The target is a nuclear transport factor 2 family protein from a Chloroflexota bacterium, or possibly one domain of it, with the sequence: MPIDEQELIDLQNDWMDAWQRQDRARLEVILAPEFTLTSARTDQLVDRAEWLRLLDAVKAESFAYSEFRIDVFGDAAVVRSRLTQVATVGDQRWDATFALTDVWIRRHGRWQVVARHSSNPPSQAFTD

The starting binder is a nanobody (VHH) of 112 residues: EVQLVESGGGLVQAGGSLRLSCVASGITKLSLLQAWYRQPPGNERDWVATIFLDLIKYADSVKGRFTVSRDNAKNTLYLQMNSLEPEDTATYYCWDALNKIWGQGTLVTVSS

The two are predicted to dock like this:
Amino acid sequence: MPIDEQELIDLQNDWMDAWQRQDRARLEVILAPEFTLTSARTDQLVDRAEWLRLLDAVKAESFAYSEFRIDVFGDAAVVRSRLTQVATVGDQRWDATFALTDVWIRRHGRWQVVARHSSNPPSQAFTD
Amino acid sequence: EVQLVESGGGLVQAGGSLRLSCVASGITKLSLLQAWYRQPPGNERDWVATIFLDLIKYADSVKGRFTVSRDNAKNTLYLQMNSLEPEDTATYYCWDALNKIWGQGTLVTVSS
């Protein structure tokens, strides 16, 4: 596995590990200042500050990435994956799988994530 | 300041339908994490449904009968309640988990 791809896999896991530990300082190093997120139900960009506020209401209990596909284009990378996460959201326990596309930029010798798109796999579309 | 105002409650016969609205003000867009709760007369507040990003989860007692939706242009969260039963009688509250704000509640009475 190329060095950049392994570094990006490690950073994907570091992101979720910091999220699980509620380590805001580490999250602010991993997330670029211009970080945004989109999903099927958010027709507007979720910015870094809004995403970080989720720490106040979401407590991740466990997570696992799978199905990594990483394409590196010099100082830019597109990381596709699946993430299964068990979390307490508000006062309810959630066990969910997300299909993710993450865009990373390398600046000043380090990678930061600048965008995430999150969608539900088709199986979750049948649970209402 | 962020404020939530529920409306649409009332008296309805069993088997009927109601749509509740929760209008948010003091924000430019709806919170990423919102929920509906209800408090039956003389009882504790019970969870009904949560919307988180593109995920929606329902309590087993309402699954298949209630539907949550949003209208981001109106900063409004909806609860469509179908096939209502007397056990659905409660004051319904919307909850913004990120701003930690409850609405004032709207009363739903389902007669047998």
């Amino acid at each position: 596995m190329p060095i950049d791809e392994q570094e990006l896999i490690d950073l994907q896991n570091d992101w979720m590990d910091a999220w699980q530990r509620q380590d805001r300082a580490r999250l602010e190093v991993i997330l670029a200042p211009e970080f945004t997120l989109t999903s099927a139900r958010t027709d507007q960009l979720v910015d870094r500050a809004e995403w970080l506020r989720l720490l106040d209401a979401v407590k991740a209990e466990s997570f696992a990435y799978s199905e990594f596909r990483i394409d590196v284009f010099g100082d830019a990378a597109v990381v596709r994956s699946r993430l299964t996460q068990v979390a307490t959201v508000g006062d309810q326990r959630w066990d969910a799988t997300f299909a993710l596309t993450d865009v990373w930029i390398r600046r000043h010798g380090r990678w930061q994530v600048v965008a995430r798109h999150s969608s539900n796999p088709p199986s979750q579309a049948f649970t209402d | 300041e962020v404020q939530l105002v529920e409306s649409g409650g009332g008296l309805v016969q069993a088997g009927g339908s109601l749509r509740l609205s929760c209008v948010a003000s003091g924000i430019t867009k709806l919170s990423l994490l919102q929920a509906w709760y209800r408090q039956p007369p003389g009882n504790e507040r019970d969870w009904v449904a949560t919307i988180f990003l593109d995920l929606i989860k329902y309590a087993d007692s309402v699954k298949g009968r209630f539907t949550v939706s949003r209208d981001n242009a109106k900063n409004t969260l909806y609860l469509q309640m179908n096939s209502l039963e007397p056990e659905d009688t409660a004051t319904y509250y919307c909850w913004d988990a990120l701003n930690k704000i409850w609405g004032q509640g709207t009363l739903v009475t389902v007669s047998s």

Each chain is numbered sequentially, without an antibody numbering scheme. All structures and binding effects described here are computed, and none is measured.

The site on the target takes in a helical face from E50 to A57, a stretch from S39 to D47 that is mostly loop, and the strand residues V89, Q92, R93, W94 and F98. In the starting complex, the binder's CDR2 lies against target R41 and W94, while CDR1 and CDR3 meet the helix. Mutations always refer to the binder, and each variant is compared with the current lead, initially the starting design.

The first variant combines L53->Q, I56->R and K57->L in CDR2. L53 grazes target L37, S39 and R41, I56 rests on target R41, and K57 lies along target W94 and hydrogen-bonds to the backbone of R93. The predicted verdict is that binding worsens. Q53 remains peripheral, R56 brings a positive charge close to target R41, and L57 keeps the W94 contact but cannot make the hydrogen bond. Repulsion and the lost bond are both plausible costs, though they cannot be separated here.

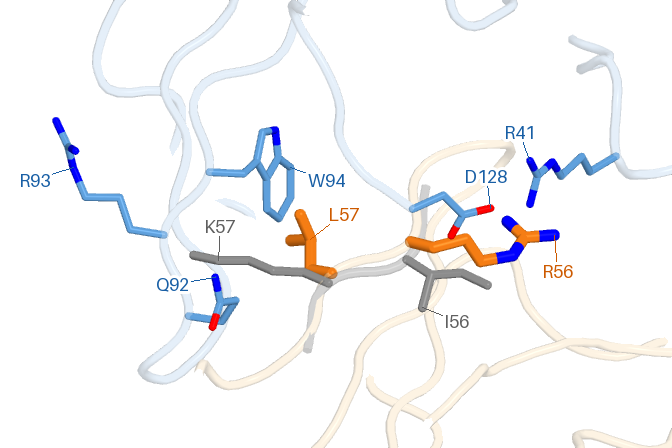
K57->L and I56->R near target R41, R93 and W94, with old side chains in gray, new ones in orange and target residues in blue. Dashes in these pictures mark polar contacts in a single prediction; a bond that most other predictions lack is treated as absent in the text.

K29->I alters a CDR1 lysine that forms a salt bridge with target E50, touches Q44 and hydrogen-bonds to the backbone of L45. Predicted affinity is essentially unaltered. I29 merely brushes target Q44, against which binder L30 now settles. The lysine's polar contacts seem to bring little net benefit, perhaps because water competes for them.

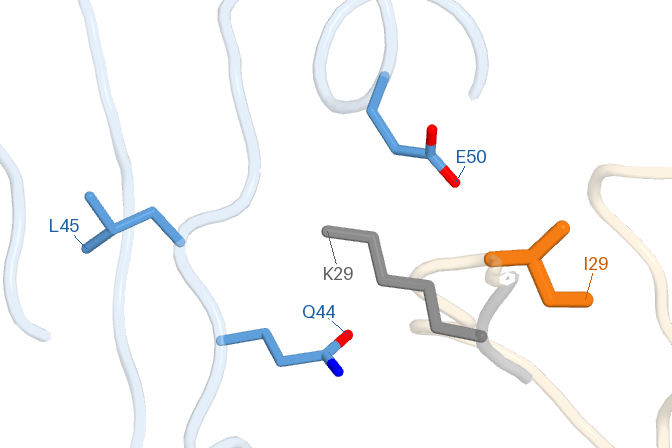
K29->I with target Q44, L45 and E50.

Y58->M replaces a CDR2 tyrosine with no stable contact to the target. With methionine in place, modelled binding is about the same as for the current lead. M58 also finds no partner, which suggests that this position lies outside the working interface.

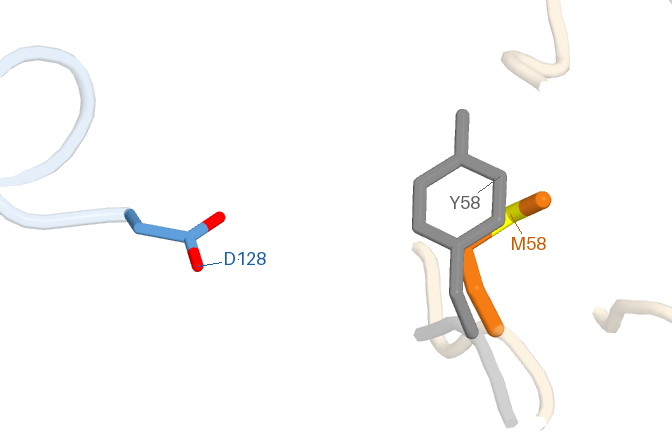
Y58->M with target D128.

In CDR3, L98->I changes a leucine that sits against target L54. By the predictions, this is of little consequence for binding. I98 keeps that contact and also reaches target R53, so either isomer appears to cover this part of the helix adequately.

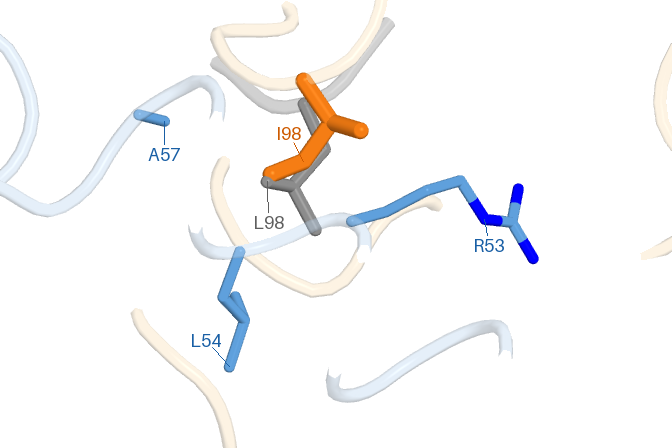
L98->I with target R53, L54 and A57.

F52->L concerns a CDR2 phenylalanine lodged among the hydrophobic target residues L54, V58, V89 and W94. The mutation is predicted to favor binding strongly, and the variant becomes the current lead. L52 retains only target L54 and W94, but binder L32 now meets target E50, and binder L53 rests on target S39 and T42. Some contacts disappear, including the hydrogen bond from binder Y37 to target D91. The ring may have been too bulky, with leucine preserving hydrophobic contact while letting the neighboring residues seat more closely.

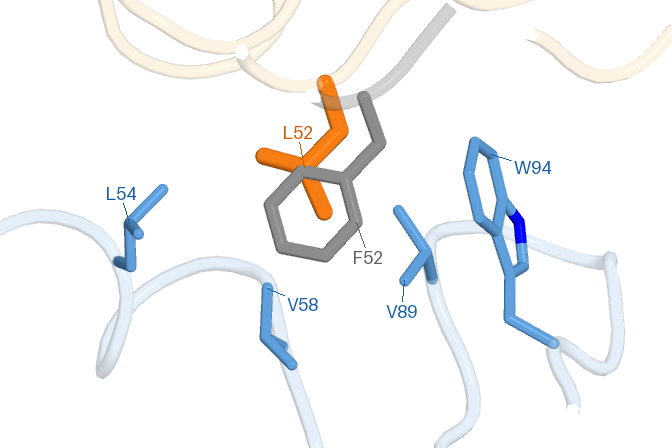
F52->L with target L54, V58, V89 and W94.

A97->Y enlarges a CDR3 alanine that has no lasting contact with the target. Relative to the current lead, it raises predicted affinity, and it is carried forward alongside L52. Y97 lies against target V89 and hydrogen-bonds to Q92, which also gains a hydrogen bond from binder T50. Tyrosine probably suits this spot because it offers a ring to the valine and a polar group to the glutamine.

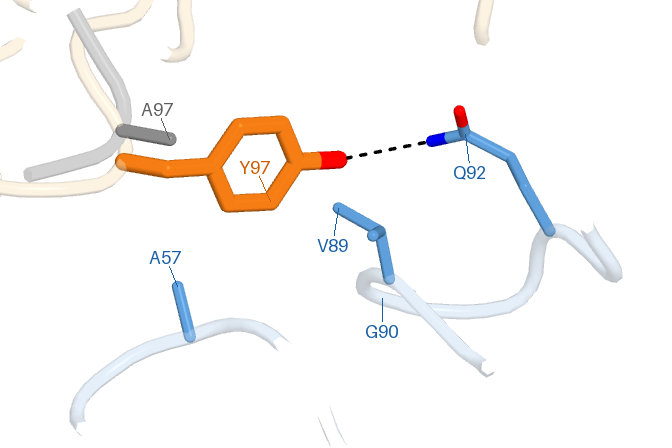
A97->Y with target A57, V89, G90 and Q92.

S31->T adds a methyl group to a CDR1 serine that does not engage the target. Computed binding holds steady, and the lead is unchanged. T31 only skims target R53, while binder K29 loses its bond to the target L45 backbone and its packing on E50. This agrees with the earlier indication that those lysine contacts are dispensable.

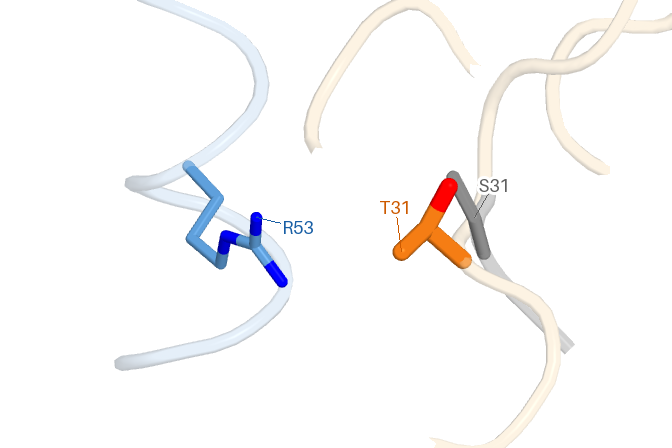
S31->T with target R53.

D54->K reverses a charge in CDR2. In the current lead, D54 hydrogen-bonds to target S39 and the backbone of A40 and R41, bonds to R41 through its own backbone, and rests against R41 and T42. Predicted affinity is compromised. K54 extends along target S39, A40, F98 and S119 and bonds to S118 instead. These contacts apparently cannot replace a short carboxylate that accepts hydrogen bonds from the loop, and a positive charge may be unwelcome near target R41.

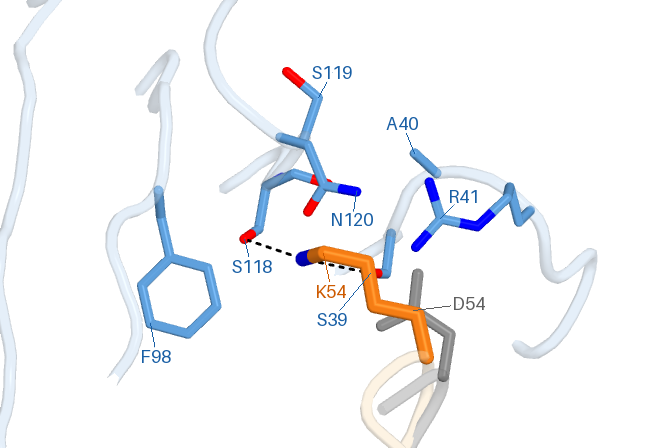
D54->K with target S39, A40, R41, F98, S118 and S119.

L52->S shortens the CDR2 leucine that contacts target L54 and W94. With serine there, modelled binding is weaker than for the current lead. S52 reaches only W94, and binder D54 loses its hydrogen bonds to target S39 and the A40 and R41 backbone, although new contacts form elsewhere. Smaller is therefore not always better at position 52, which seems to need enough nonpolar bulk to fill the space and support the CDR2 loop.

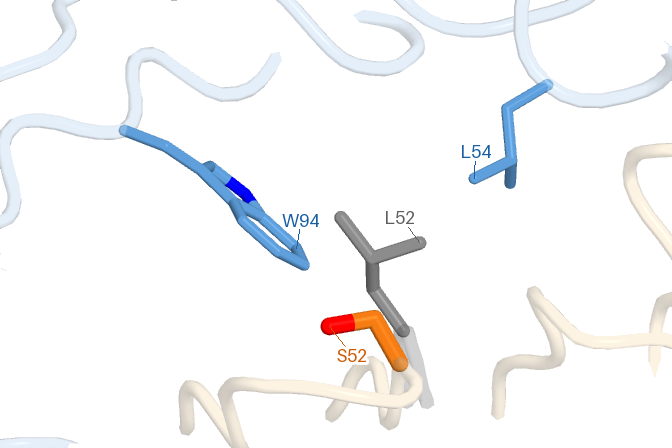
L52->S with target L54 and W94.

I56->T modifies a CDR2 residue that, in the current lead, only grazes target W94 and D128. The predictions suggest a neutral exchange, and the lead keeps isoleucine. T56 stays in faint contact with W94, so there was probably little hydrophobic burial to lose.

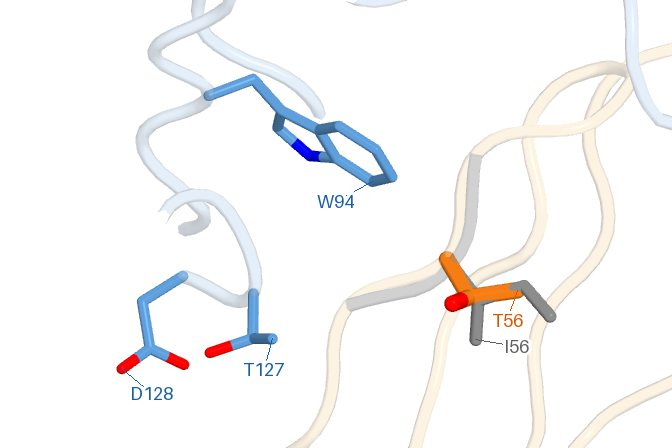
I56->T with target W94, T127 and D128.

Another variant joins D54->S and L55->V in CDR2 with Y97->L in CDR3. D54 grips the target loop around R41, L55 spans target W94 and F98, and Y97 engages target V89 and Q92. Together the mutations are predicted to disfavor binding. S54 keeps the bonds to target S39 and A40 but not those to R41, V55 falls short of F98, and L97 barely reaches G90. Binder T50 also loses its bond to target Q92. Every mutated position gives something up, so none can be singled out.

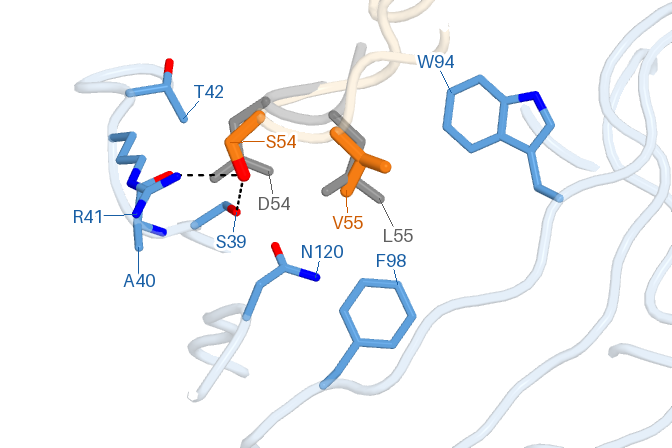
D54->S and L55->V with target S39, A40, R41, W94 and F98.

L33->W, L55->Y and N99->Q enlarge a residue in each CDR. L33 touches target V89, L55 lies on target W94 and F98, and N99 hydrogen-bonds to target R53. Against the current lead, the combination sharply lowers predicted affinity. W33 occupies target V46, E50 and L54, while binder L32 loses its hold on V46 and E50. Y55 exchanges target F98 for A96, and Q99 has no stable partner. Crowding of L32 by the tryptophan is a likely contributor, but it is not tested alone.

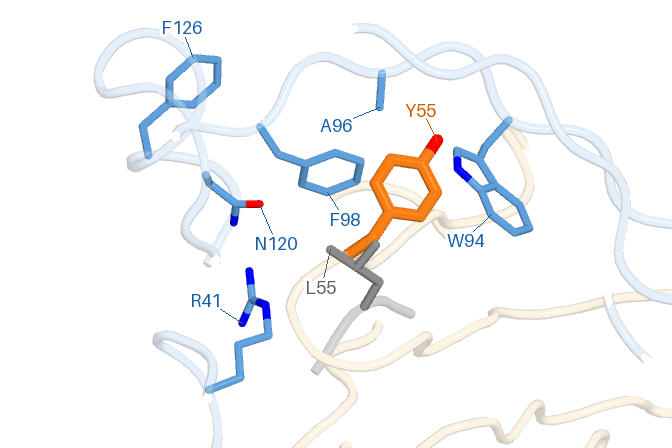
L55->Y with target W94, A96 and F98.

L55->M changes only the CDR2 leucine lying on target W94 and F98. Here the predicted verdict is steady binding, and leucine is retained. M55 gives up W94 but keeps F98 and reaches target F126. A flexible hydrophobic chain can apparently trade one aromatic neighbor for another at little cost.

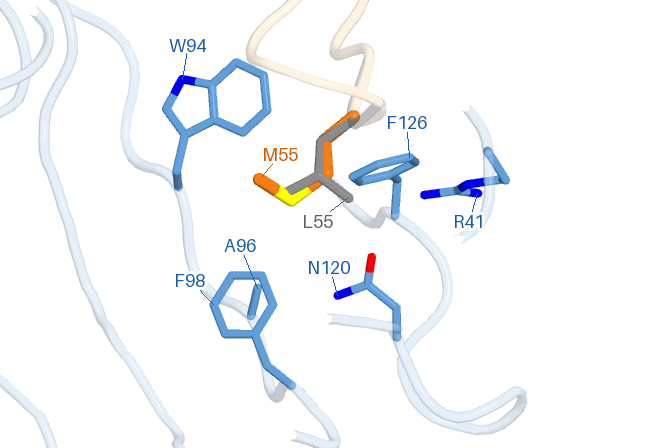
L55->M with target W94, F98 and F126.

L55->I and I56->L in CDR2 are tried with Y97->P in CDR3. L55 contacts target W94 and F98, I56 is marginal, and Y97 rests on target V89 and bonds to Q92. Expected affinity is reduced. I55 preserves both aromatic contacts and L56 makes none, while P97 only brushes target A57 and the bond from binder T50 to target Q92 disappears. Losing the tyrosine is the likeliest cause, given its earlier benefit, though the other mutations may contribute.

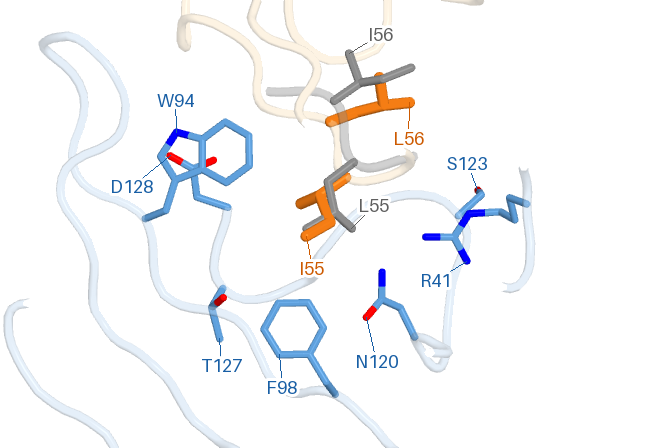
L55->I and I56->L with target W94, F98 and D128.

T50->H, L52->M and D54->Y all fall in CDR2. T50 bonds to target Q92 and touches W94, L52 sits against target L54 and W94, and D54 binds the target loop around R41. With these mutations in place, modelled binding is much weaker than for the current lead. H50 touches target Q92 without a hydrogen bond, M52 shifts from L54 to V89 while keeping W94, and Y54 lies on S39 and F98 with none of the aspartate's bonds. Binder Y97 also loses its bond to target Q92. Disrupting both polar attachments at once could explain the size of the loss.

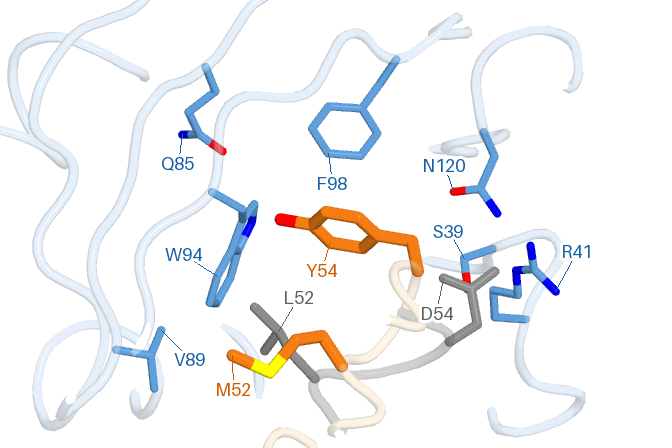
D54->Y and L52->M with target S39, R41, V89, W94 and F98.

N99->L removes the CDR3 amide that hydrogen-bonds to target R53. On the computed evidence it makes little difference to binding, and the lead stands. L99 has no stable contact, and the backbone of binder L98 also loses its bond to target R53. These bonds therefore seem to add little, and the lost N99 bond is unlikely to explain the large drop in the variant containing Q99.

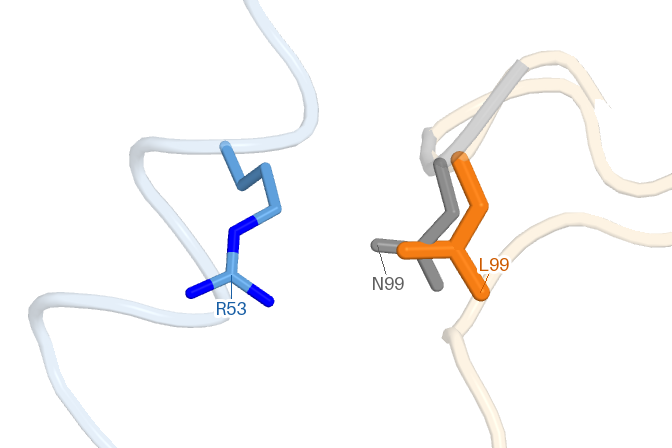
N99->L with target R53.

L33->V in CDR1 is combined with L53->I and I56->T in CDR2. L33 touches target V89, L53 rests on target S39 and T42, and I56 grazes target W94 and D128. The combination is predicted to favor binding and becomes the current lead. V33 moves onto target A57, while I53 and T56 make only light contacts. Binder K57 gains packing on target R93 and binder Y97 on target G90, whereas binder L52 and L98 lose theirs on target L54. Since I56->T was neutral alone, the gain probably involves V33 or I53, but the contacts do not clearly explain it.

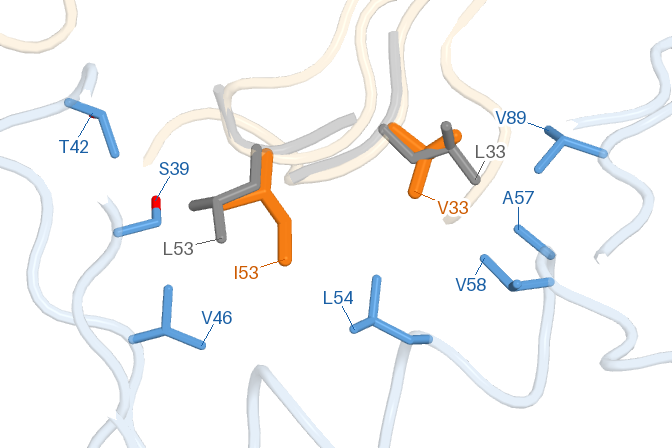
L53->I and L33->V with target S39, T42, L54, A57 and V89.

This last lead is the best design overall, with a confidently modelled interface and far stronger predicted binding than the start. It carries L33->V, F52->L, L53->I, I56->T and A97->Y, giving the sequence: EVQLVESGGGLVQAGGSLRLSCVASGITKLSLVQAWYRQPPGNERDWVATILIDLTKYADSVKGRFTVSRDNAKNTLYLQMNSLEPEDTATYYCWDYLNKIWGQGTLVTVSS

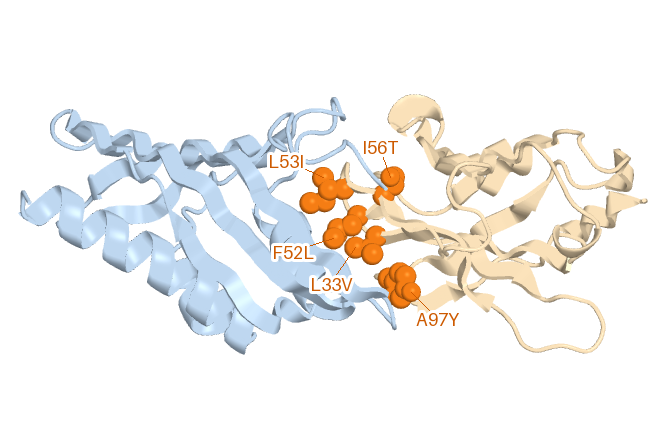
The whole final complex, with the target in pale blue, the binder in pale orange and side chains that differ from the start as orange spheres.

For this target, the predictions favor an interface carried by binder positions 52, 54, 55 and 97. Position 52 does best with a medium-sized aliphatic side chain beside target W94, with leucine preferred to both phenylalanine and serine. At 54, aspartate is favored for its hydrogen bonds to target S39 and the A40 and R41 backbone. Position 55 accepts leucine or methionine against target F98 and the nearby aromatic residues. At 97, tyrosine covers target V89 and, with binder T50, hydrogen-bonds to target Q92. Binder L32 on target V46 and K57 on the target R93 backbone appear worth preserving, and V33 and I53 are supported as part of a combination.

The predictions argue against lysine at binder position 54 and a small polar residue at 52. With less certainty, since the evidence comes from combined mutations, they also discourage arginine at 56 beside target R41, bulky aromatics at 33, 54 and 55, and replacement of Y97. Binder positions 29, 31, 56, 58, 98 and 99 each tolerate the single substitution tested, suggesting that the salt bridge to target E50 and the hydrogen bonds to target R53 matter less than a well-fitted CDR2 and the contacts around target Q92.